# Binder design against enoyl-CoA hydratase ChsH3

The target is the MaoC-like domain of Mycobacterium tuberculosis enoyl-CoA hydratase ChsH3.

Target sequence: APERAPDLQVAMPILPQQALLYRLCGDRNPLHSDPEFAAAAGFPRPILHGLCTYGMTCKAIVDALLDSDATAVAGYGARFAGVAYPGETLTVNVWKDGRRLVASVVAPT

Starting minibinder: SRERYLRRTRRIIGRLRRVAGEPDPSSRAIQFTYLVFELLDVLANLSLDEAIAIFADVAREFPDLFALVRQNAENGEGTELERR

Backbone model:
């Protein structure tokens, strides 16, 4: 991530039901839906799919900076790192670097 | 109102069908991703049962597009999630 302050910060709330809906896309891993399975894996409750965070972040950036026009995106990539939970609000930090938008996503404490 | 959300749902589904015709796979995946999450935001205003039924139908209609999104998630610039 750039060392300078971000050009924009966007709040990105995760719906309480987000993972239960997103799993219908095909990733039905019980880590994302079953409290007992999540506890056995060492999490206090089911975690959000990394691809769901990826897609939500894409939309947040397009809405905030690209006038909700996804055709204006030439490329977008993300790595599935860290843990996010349904019901949290994440912060998307965005830096403008020419045609490129660099982002980081930060969870609350 | 519920009727406004269902109308928006139908509009988004129509846009998803048009995205299937986008010749560039990267642009197709990005547009599809955007519309899926726009749809989920609209569905959040319906009951969970209705949202599940509608989204399940969409997932069945567009299985190749969901697969394409998964394939393209590793391309381009990285996104980083940090815990404070």
């Amino acid at each position: 991530a750039p060392e300078r302050a971000p050009d924009l910060q966007v709040a990105m709330p995760i719906l309480p039901q987000q993972a239960l809906l997103y799993r219908l896309c095909g990733d039905r891993n019980p880590l994302h839906s079953d409290p007992e399975f999540a506890a056995a894996a060492g999490f206090p409750r089911p975690i959000l799919h990394g691809l769901c965070t990826y897609g939500m972040t894409c939309k947040a950036i397009v809405d905030a900076l690209l006038d909700s026009d996804a055709t204006a995106v030439a490329g977008y990539g993300a790595r599935f790192a860290g843990v996010a939970y349904p019901g949290e609000t994440l912060t998307v930090n965005v830096w403008k670097d020419g045609r490129r938008l660099v982002a980081s996503v930060v969870a609350p404490t | 109102s519920r009727e406004r959300y269902l109308r928006r749902t139908r509009r988004i589904i129509g846009r998803l069908r048009r995205v299937a015709g986008e010749p560039d796979p990267s642009s197709r995946a990005i547009q599809f991703t955007y519309l899926v999450f726009e749809l989920l935001d609209v569905l959040a205003n319906l009951s969970l049962d209705e949202a599940i039924a509608i989204f399940a139908d969409v997932a069945r209609e567009f299985p190749d597009l969901f697969a394409l999104v998964r394939q393209n998630a590793e391309n381009g610039e990285g996104t980083e999630l940090e815990r404070r």

All structures and outcomes here are computed predictions, and real binding may differ.

## Helical contacts and the C-terminal strand

Variant 1. How would you characterise the effect of changing binder Tyr34 to Gln and Ala73 to Trp?

Result: Unfavourable; predicted binding suffers greatly, so the starting sequence remains the working design. In helix 2, Tyr34 lies against target Lys59, Val62 and Ala70 and hydrogen-bonds to Asp63 and Ser68. Gln trades those bonds for one to the Lys59 backbone. In helix 4, Trp73 leaves target Tyr54 for Ala78, Arg79 and Phe80. Either change could be responsible.

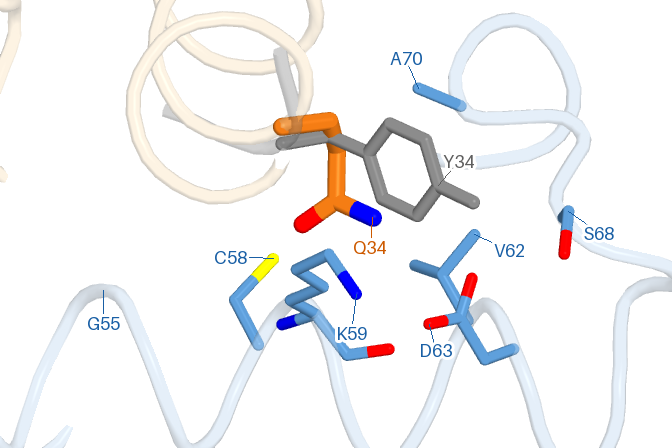
Tyr34 to Gln, with the old side chain gray, the new one orange and target residues, including Lys59, Asp63 and Ser68, blue. Dashes in these pictures mark polar contacts in a single prediction; the discussion ignores those that don't recur across predictions.

Variant 2. Would Arg15 to Glu, Ser26 to Arg and Glu82 to Leu be considered affinity-maturing?

Result: No, predicted affinity stays flat, and the working design stands. Binder position 15 lies outside the interface and 26 at its fringe. Leu82, in the strand, gains backbone hydrogen bonds with target Ala74 and Gly75, without evident net benefit.

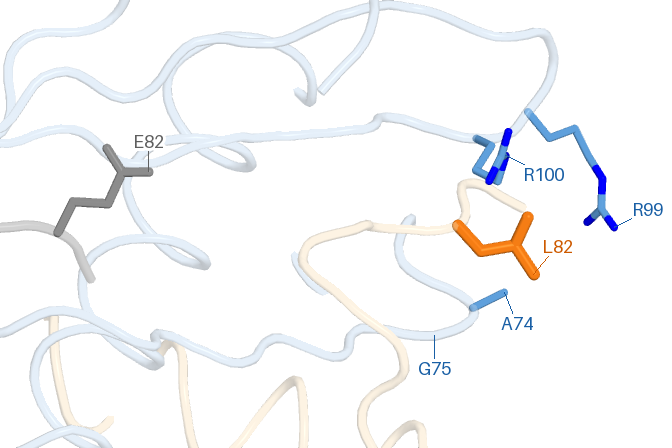
Glu82 to Leu near target Ala74, Gly75 and Arg99, with the old binder overlaid on the new pose.

Variant 3. Thr9 to Ser, Glu50 to Asp and Glu77 to Arg: keep or toss?

Result: Either; modelled binding is essentially unaffected, and none is adopted. Binder positions 9 and 50 make no lasting target contact, and loop residue Arg77 only grazes target Ala78 and Arg79.

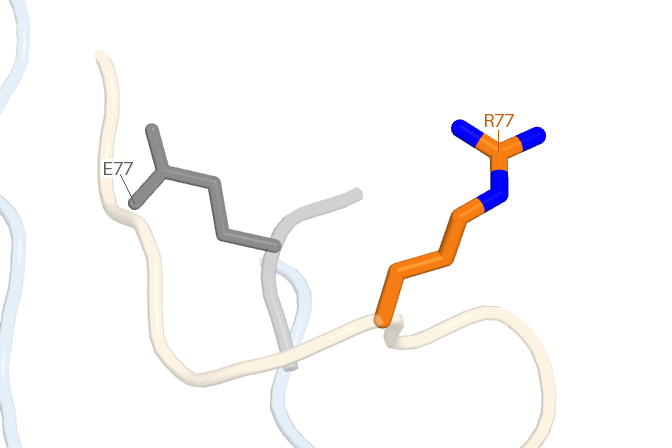
Glu77 to Arg, with the old binder overlaid on the new pose and no target residue near enough to draw.

Variant 4. What effect do Thr79 to Gln and Glu80 to Thr have on binding?

Result: Neutral; predicted binding is about the same, and the working design stands. These strand residues gain backbone hydrogen bonds with target Ala103 and Gly77, respectively. The added contacts do not explain the flat outcome.

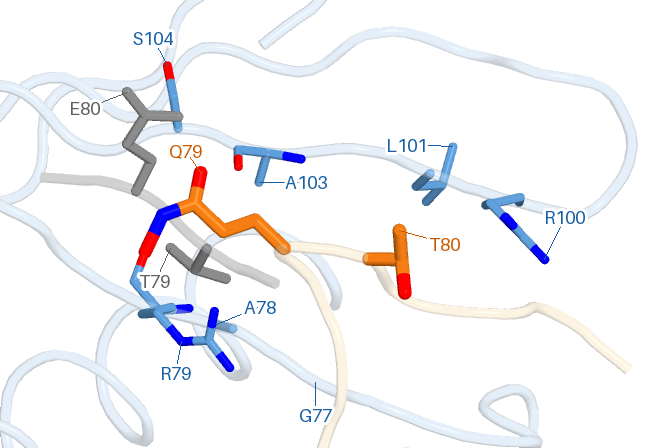
Thr79 to Gln and Glu80 to Thr beside target Gly77, Arg79 and Ala103.

Variant 5. Would Phe37 to Asn mature affinity?

Result: Yes, predicted affinity improves, and this becomes the working design. In helix 2, Asn37 still meets target Gly55, Met56 and Lys59 but gives up Tyr22 and Cys52. The rigid phenyl ring may have fitted awkwardly against this target helix.

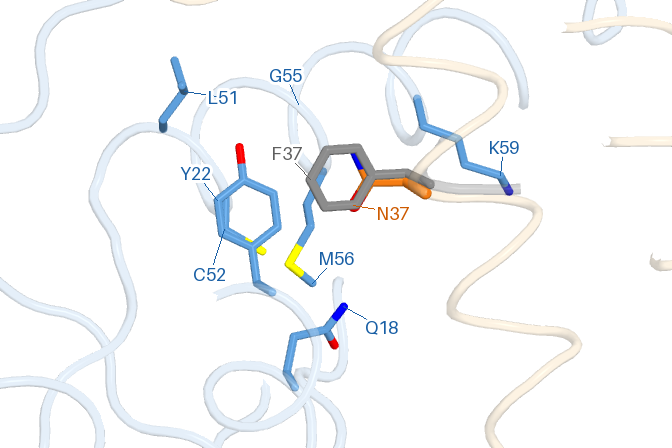
Phe37 to Asn among target Tyr22, Cys52, Gly55, Met56 and Lys59.

## The strand, its approach loop and helix 2

Variant 6. Leu81 to Phe: keep or toss?

Result: Toss; predicted binding worsens. From the strand, Leu81 occupies a hydrophobic pocket formed by target Ile61, Val73, Tyr76 and Leu101. Phe additionally reaches Cys58, Val62 and Leu66, but its larger ring probably crowds the pocket.

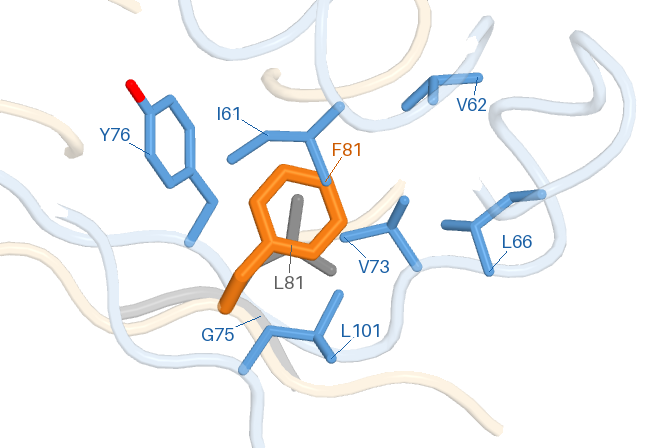
Leu81 to Phe among target Ile61, Val73, Tyr76 and Leu101.

Variant 7. How do Glu80 to His and Leu81 to Phe together affect binding?

Result: Unfavourably; modelled binding suffers, and both are dropped. His80 retains backbone pairing with target Gly77 but loses the working design's salt bridge to Arg100. Phe81 was harmful alone, so the histidine's own effect is unclear.

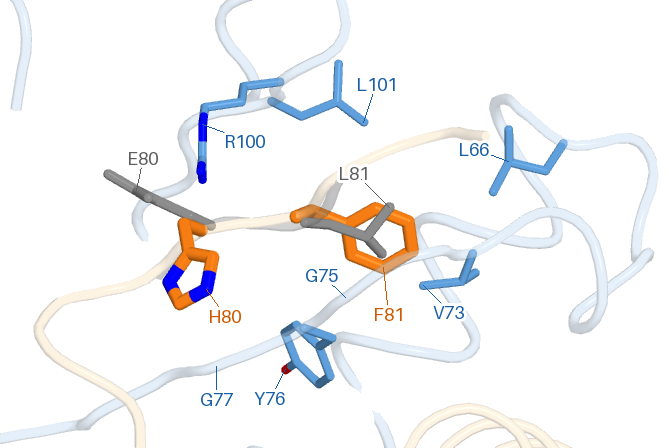
Glu80 to His and Leu81 to Phe near target Tyr76, Gly77 and Arg100.

Variant 8. Would Ala73 to Ile and Gly78 to Glu count as affinity-maturing?

Result: No, they erode predicted affinity and are discarded. Ile73 extends beyond target Tyr54 to Leu51 and Phe80, while loop residue Glu78 meets target Val102. Added bulk or lost glycine flexibility may hinder the approach to the strand.

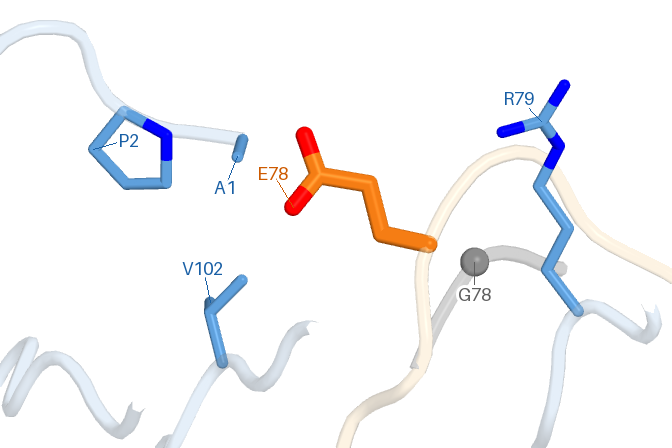
Gly78 to Glu near target Arg79 and Val102.

Variant 9. Tyr34 to Arg and Gly78 to Tyr: keep or toss?

Result: Toss; predicted binding worsens sharply. The binder cannot be placed reliably, so its new contacts are unknown. Replacing Tyr34's ring with a positive charge beside target Lys59 is a plausible cause, as is putting a bulky residue in the loop.

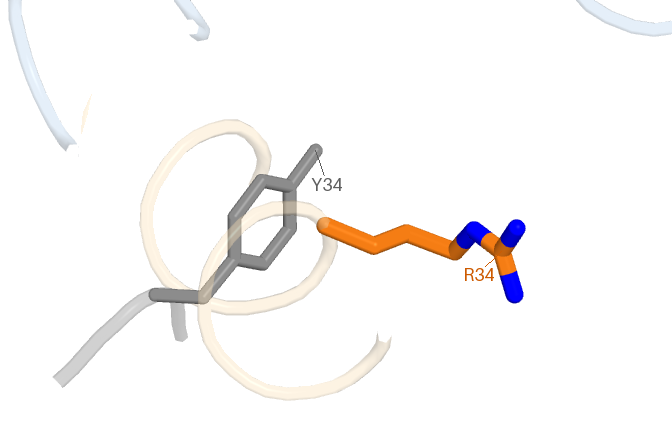
Tyr34 to Arg, with the old binder overlaid on the new pose and no target residue near enough to draw.

Variant 10. How would you characterise Ser26 to Arg, Thr33 to Asp and Glu82 to Leu?

Result: Favourable; predicted binding improves, and all three enter the working design. Leu82 exchanges a salt bridge with target Arg99 for packing against Arg99 and Gly75, preserving its backbone pairing. In helix 2, Arg26 stays peripheral, and Asp33 touches target Gly55 more lightly than Thr did. Arg26 and Leu82 appeared in neutral variant 2, so Asp33 or the Asn37 background may matter, though neither explanation is isolated.

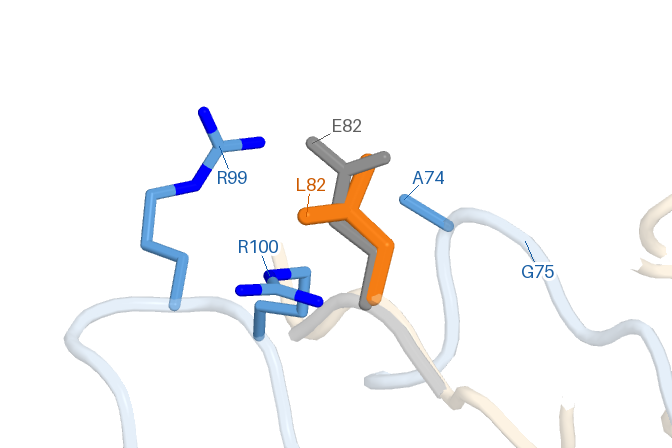
Glu82 to Leu beside target Ala74, Gly75, Arg99 and Arg100.

Variant 11. Would Leu16 to Met and Asn37 to Met mature affinity?

Result: Yes, predicted affinity rises slightly, and both join the working design. Binder position 16 stays off the interface. Asn37 by now contacts only target Met56, whereas Met also reaches Tyr22, Cys52, Gly55 and Lys59. These were Phe's partners too, suggesting that a flexible chain fits here better than a ring.

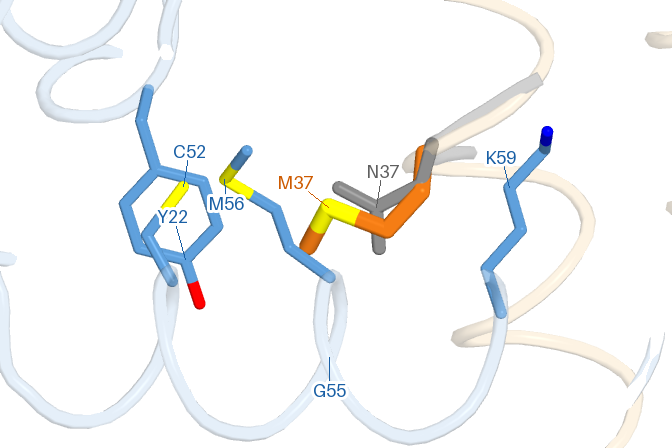
Asn37 to Met among target Tyr22, Cys52, Gly55, Met56 and Lys59.

## The flanking helices and the loop

Variant 12. Ala51 to Ile, Ile52 to Val and Gly76 to Ile: keep or toss?

Result: Toss; modelled binding worsens, and the binder sits differently. In helix 3, Ile51 still meets target Leu21, but the shorter Val52 loses target Leu24. Loop residue Ile76 rests against target Tyr54 and Gly77, forfeiting glycine's backbone hydrogen bond to Arg79. Either loss could contribute.

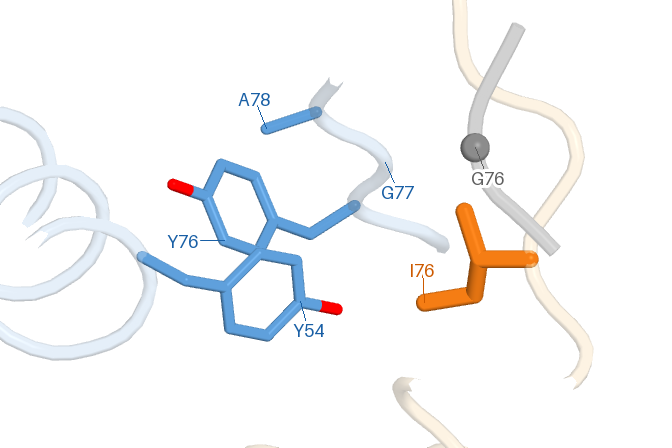
Gly76 to Ile near target Tyr54, Tyr76 and Gly77.

Variant 13. What do Arg70 to Trp, Glu77 to Gln and Arg83 to Gln do to binding?

Result: Predicted binding suffers, so they are set aside. Binder Trp70 retains contact with target Leu51, and Gln77 remains marginal. In the strand, Gln83 stays paired with target Arg99 but lacks arginine's hydrogen bond to the Gly98 backbone, one possible cause.

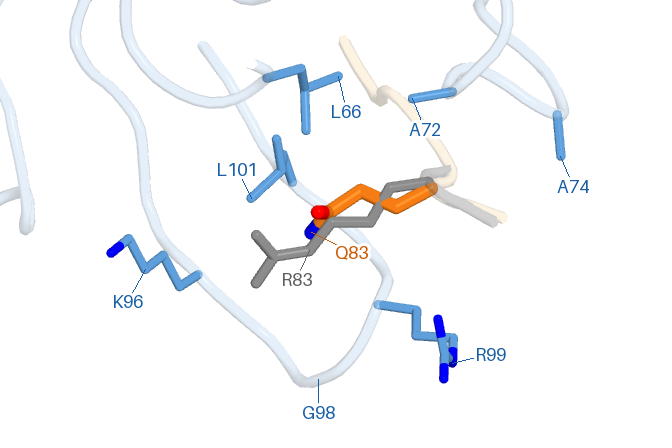
Arg83 to Gln near target Leu66, Gly98 and Arg99.

Variant 14. Are Thr9 to Ser, Asp33 to Asn and Ala67 to Glu affinity-maturing?

Result: No, computed affinity stays flat, leaving the working design unchanged. Binder positions 9 and 67 do not engage the target. Asn33, like Asp, merely brushes target Tyr54 and Gly55, suggesting that the negative charge is dispensable.

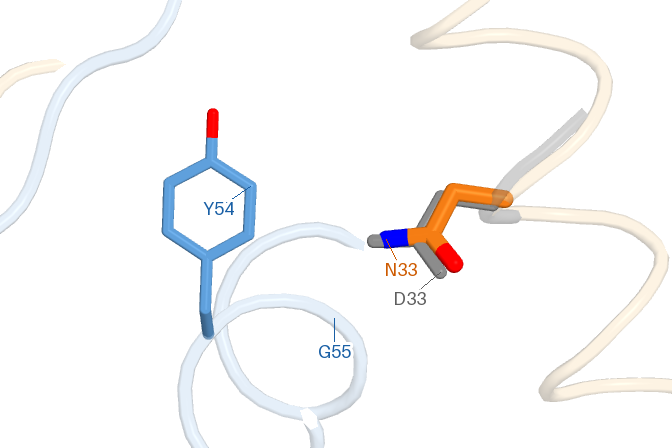
Asp33 to Asn beside target Tyr54 and Gly55.

Variant 15. Arg26 to Ala, Gly76 to Pro and Leu81 to Phe: keep or toss?

Result: Toss; predicted binding worsens. Ala26 loses a glancing contact, and Pro76 loses the loop's hydrogen bond to target Arg79. Phe81 again reaches target Cys58, Val62 and Leu66 and, given variant 6, could account for the decline.

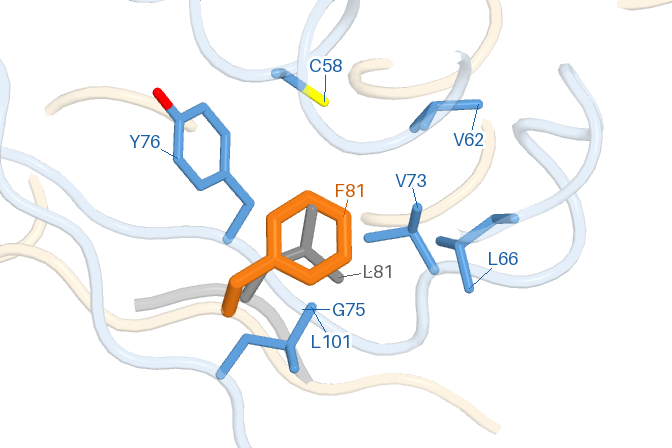
Leu81 to Phe among target Cys58, Val62, Leu66 and Leu101.

## Along the target's strands

Variant 16. How would you characterise the effect of Arg26 to Val?

Result: Neutral; predicted binding is essentially unaltered, and Arg stays. Both side chains only skim target Ala74 and Gly75, which probably explains why such different chemistries are tolerated.

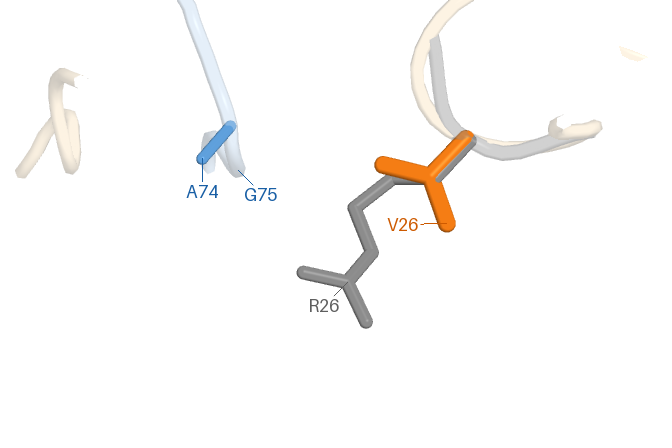
Arg26 to Val beside target Ala74 and Gly75.

Variant 17. Would Thr79 to Asp be considered affinity-maturing?

Result: No, predicted affinity stays flat, and Thr is retained. Asp79 loses packing against target Ala78 and Ala103 but preserves hydrogen bonds to the Arg79 and Ala103 backbones. Those bonds may matter more than the packing.

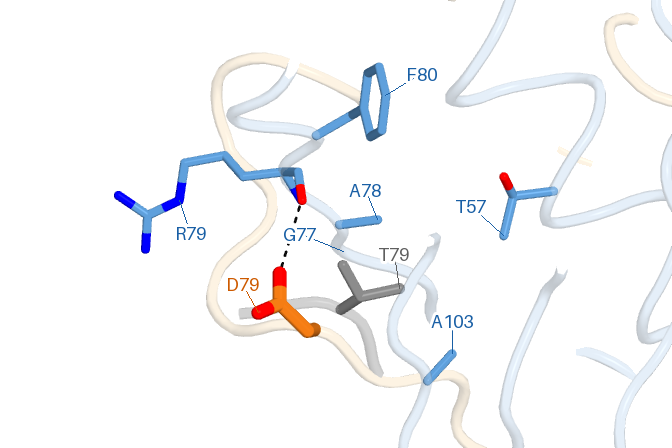
Thr79 to Asp near target Ala78, Arg79 and Ala103.

Variant 18. Thr79 to Ile: keep or toss?

Result: Toss; modelled binding worsens. Ile79 contacts target Ile61, Val73 and Tyr76 and pairs with Leu101, the role binder Leu81 normally fills. Binder Glu80 loses its bonds to target Gly77 and Arg100. A hydrophobic residue here appears to pull the strand out of register.

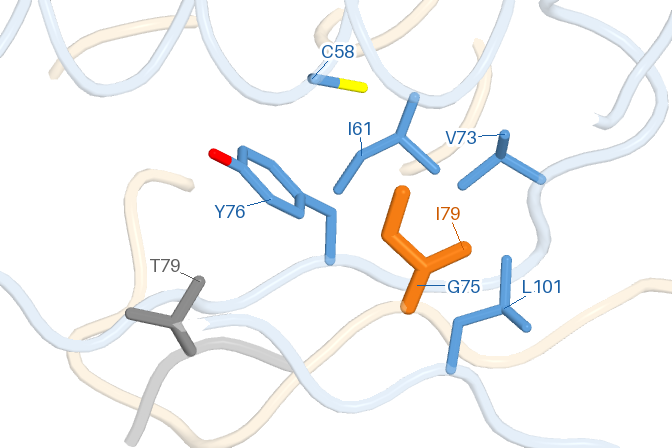
Thr79 to Ile near target Ile61, Val73 and Tyr76, with the old binder overlaid on the new pose.

Variant 19. How do Phe66 to Ala, Leu81 to Ile and Arg84 to Tyr affect binding?

Result: Unfavourably; predicted binding suffers greatly, and none is kept. The binder moves, and Ile81 leaves the pocket for target Arg100. In helix 4, Ala66 scarcely reaches target Cys25, while terminal Tyr84 loses backbone pairing with target Ala72. Their separate costs are unknown.

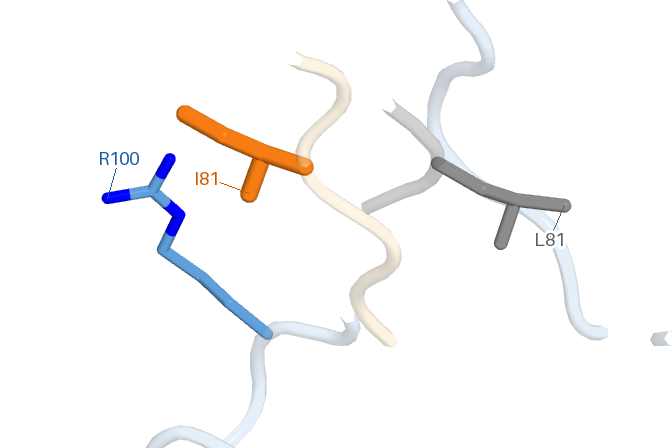
Leu81 to Ile near target Arg100, with the old binder overlaid on the new pose.

## What ChsH3 wants from a binder

The best design is variant 11, predicted to bind far better than the start, with a confidently modelled interface. It carries Leu16 to Met, Ser26 to Arg, Thr33 to Asp, Phe37 to Met and Glu82 to Leu.

Final sequence: SRERYLRRTRRIIGRMRRVAGEPDPRSRAIQFDYLVMELLDVLANLSLDEAIAIFADVAREFPDLFALVRQNAENGEGTELLRR

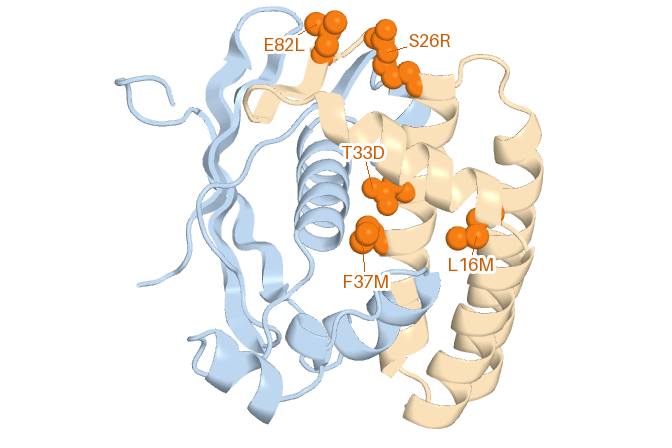
The final complex, with the target pale blue, the binder pale orange and side chains that differ from the start as orange spheres.

The predictions favor a helix laid across the target's Gly55 to Asp63 stretch. On the binder, Tyr34 supplies an aromatic ring and a hydrogen bond, position 37 does better with Met or Asn than Phe, and Asp41 forms a salt bridge with target Lys59. Hydrophobic binder residues Leu40, Leu48, Ile52, Phe55 and Phe66 cover target Leu21, Leu24 and Cys25.

They also favor a binder strand paired with the target's strands, with a small polar residue at 79, Leu81 in the hydrophobic pocket, and Glu80, Arg83 and Arg84 making polar contacts. Binder position 26 is tolerant. The clearest things to avoid are Phe at 81 and Ile at 79. Replacing Tyr34 or enlarging Ala73, Gly76 or Gly78 also looks risky, although those binder changes were tested only in combinations.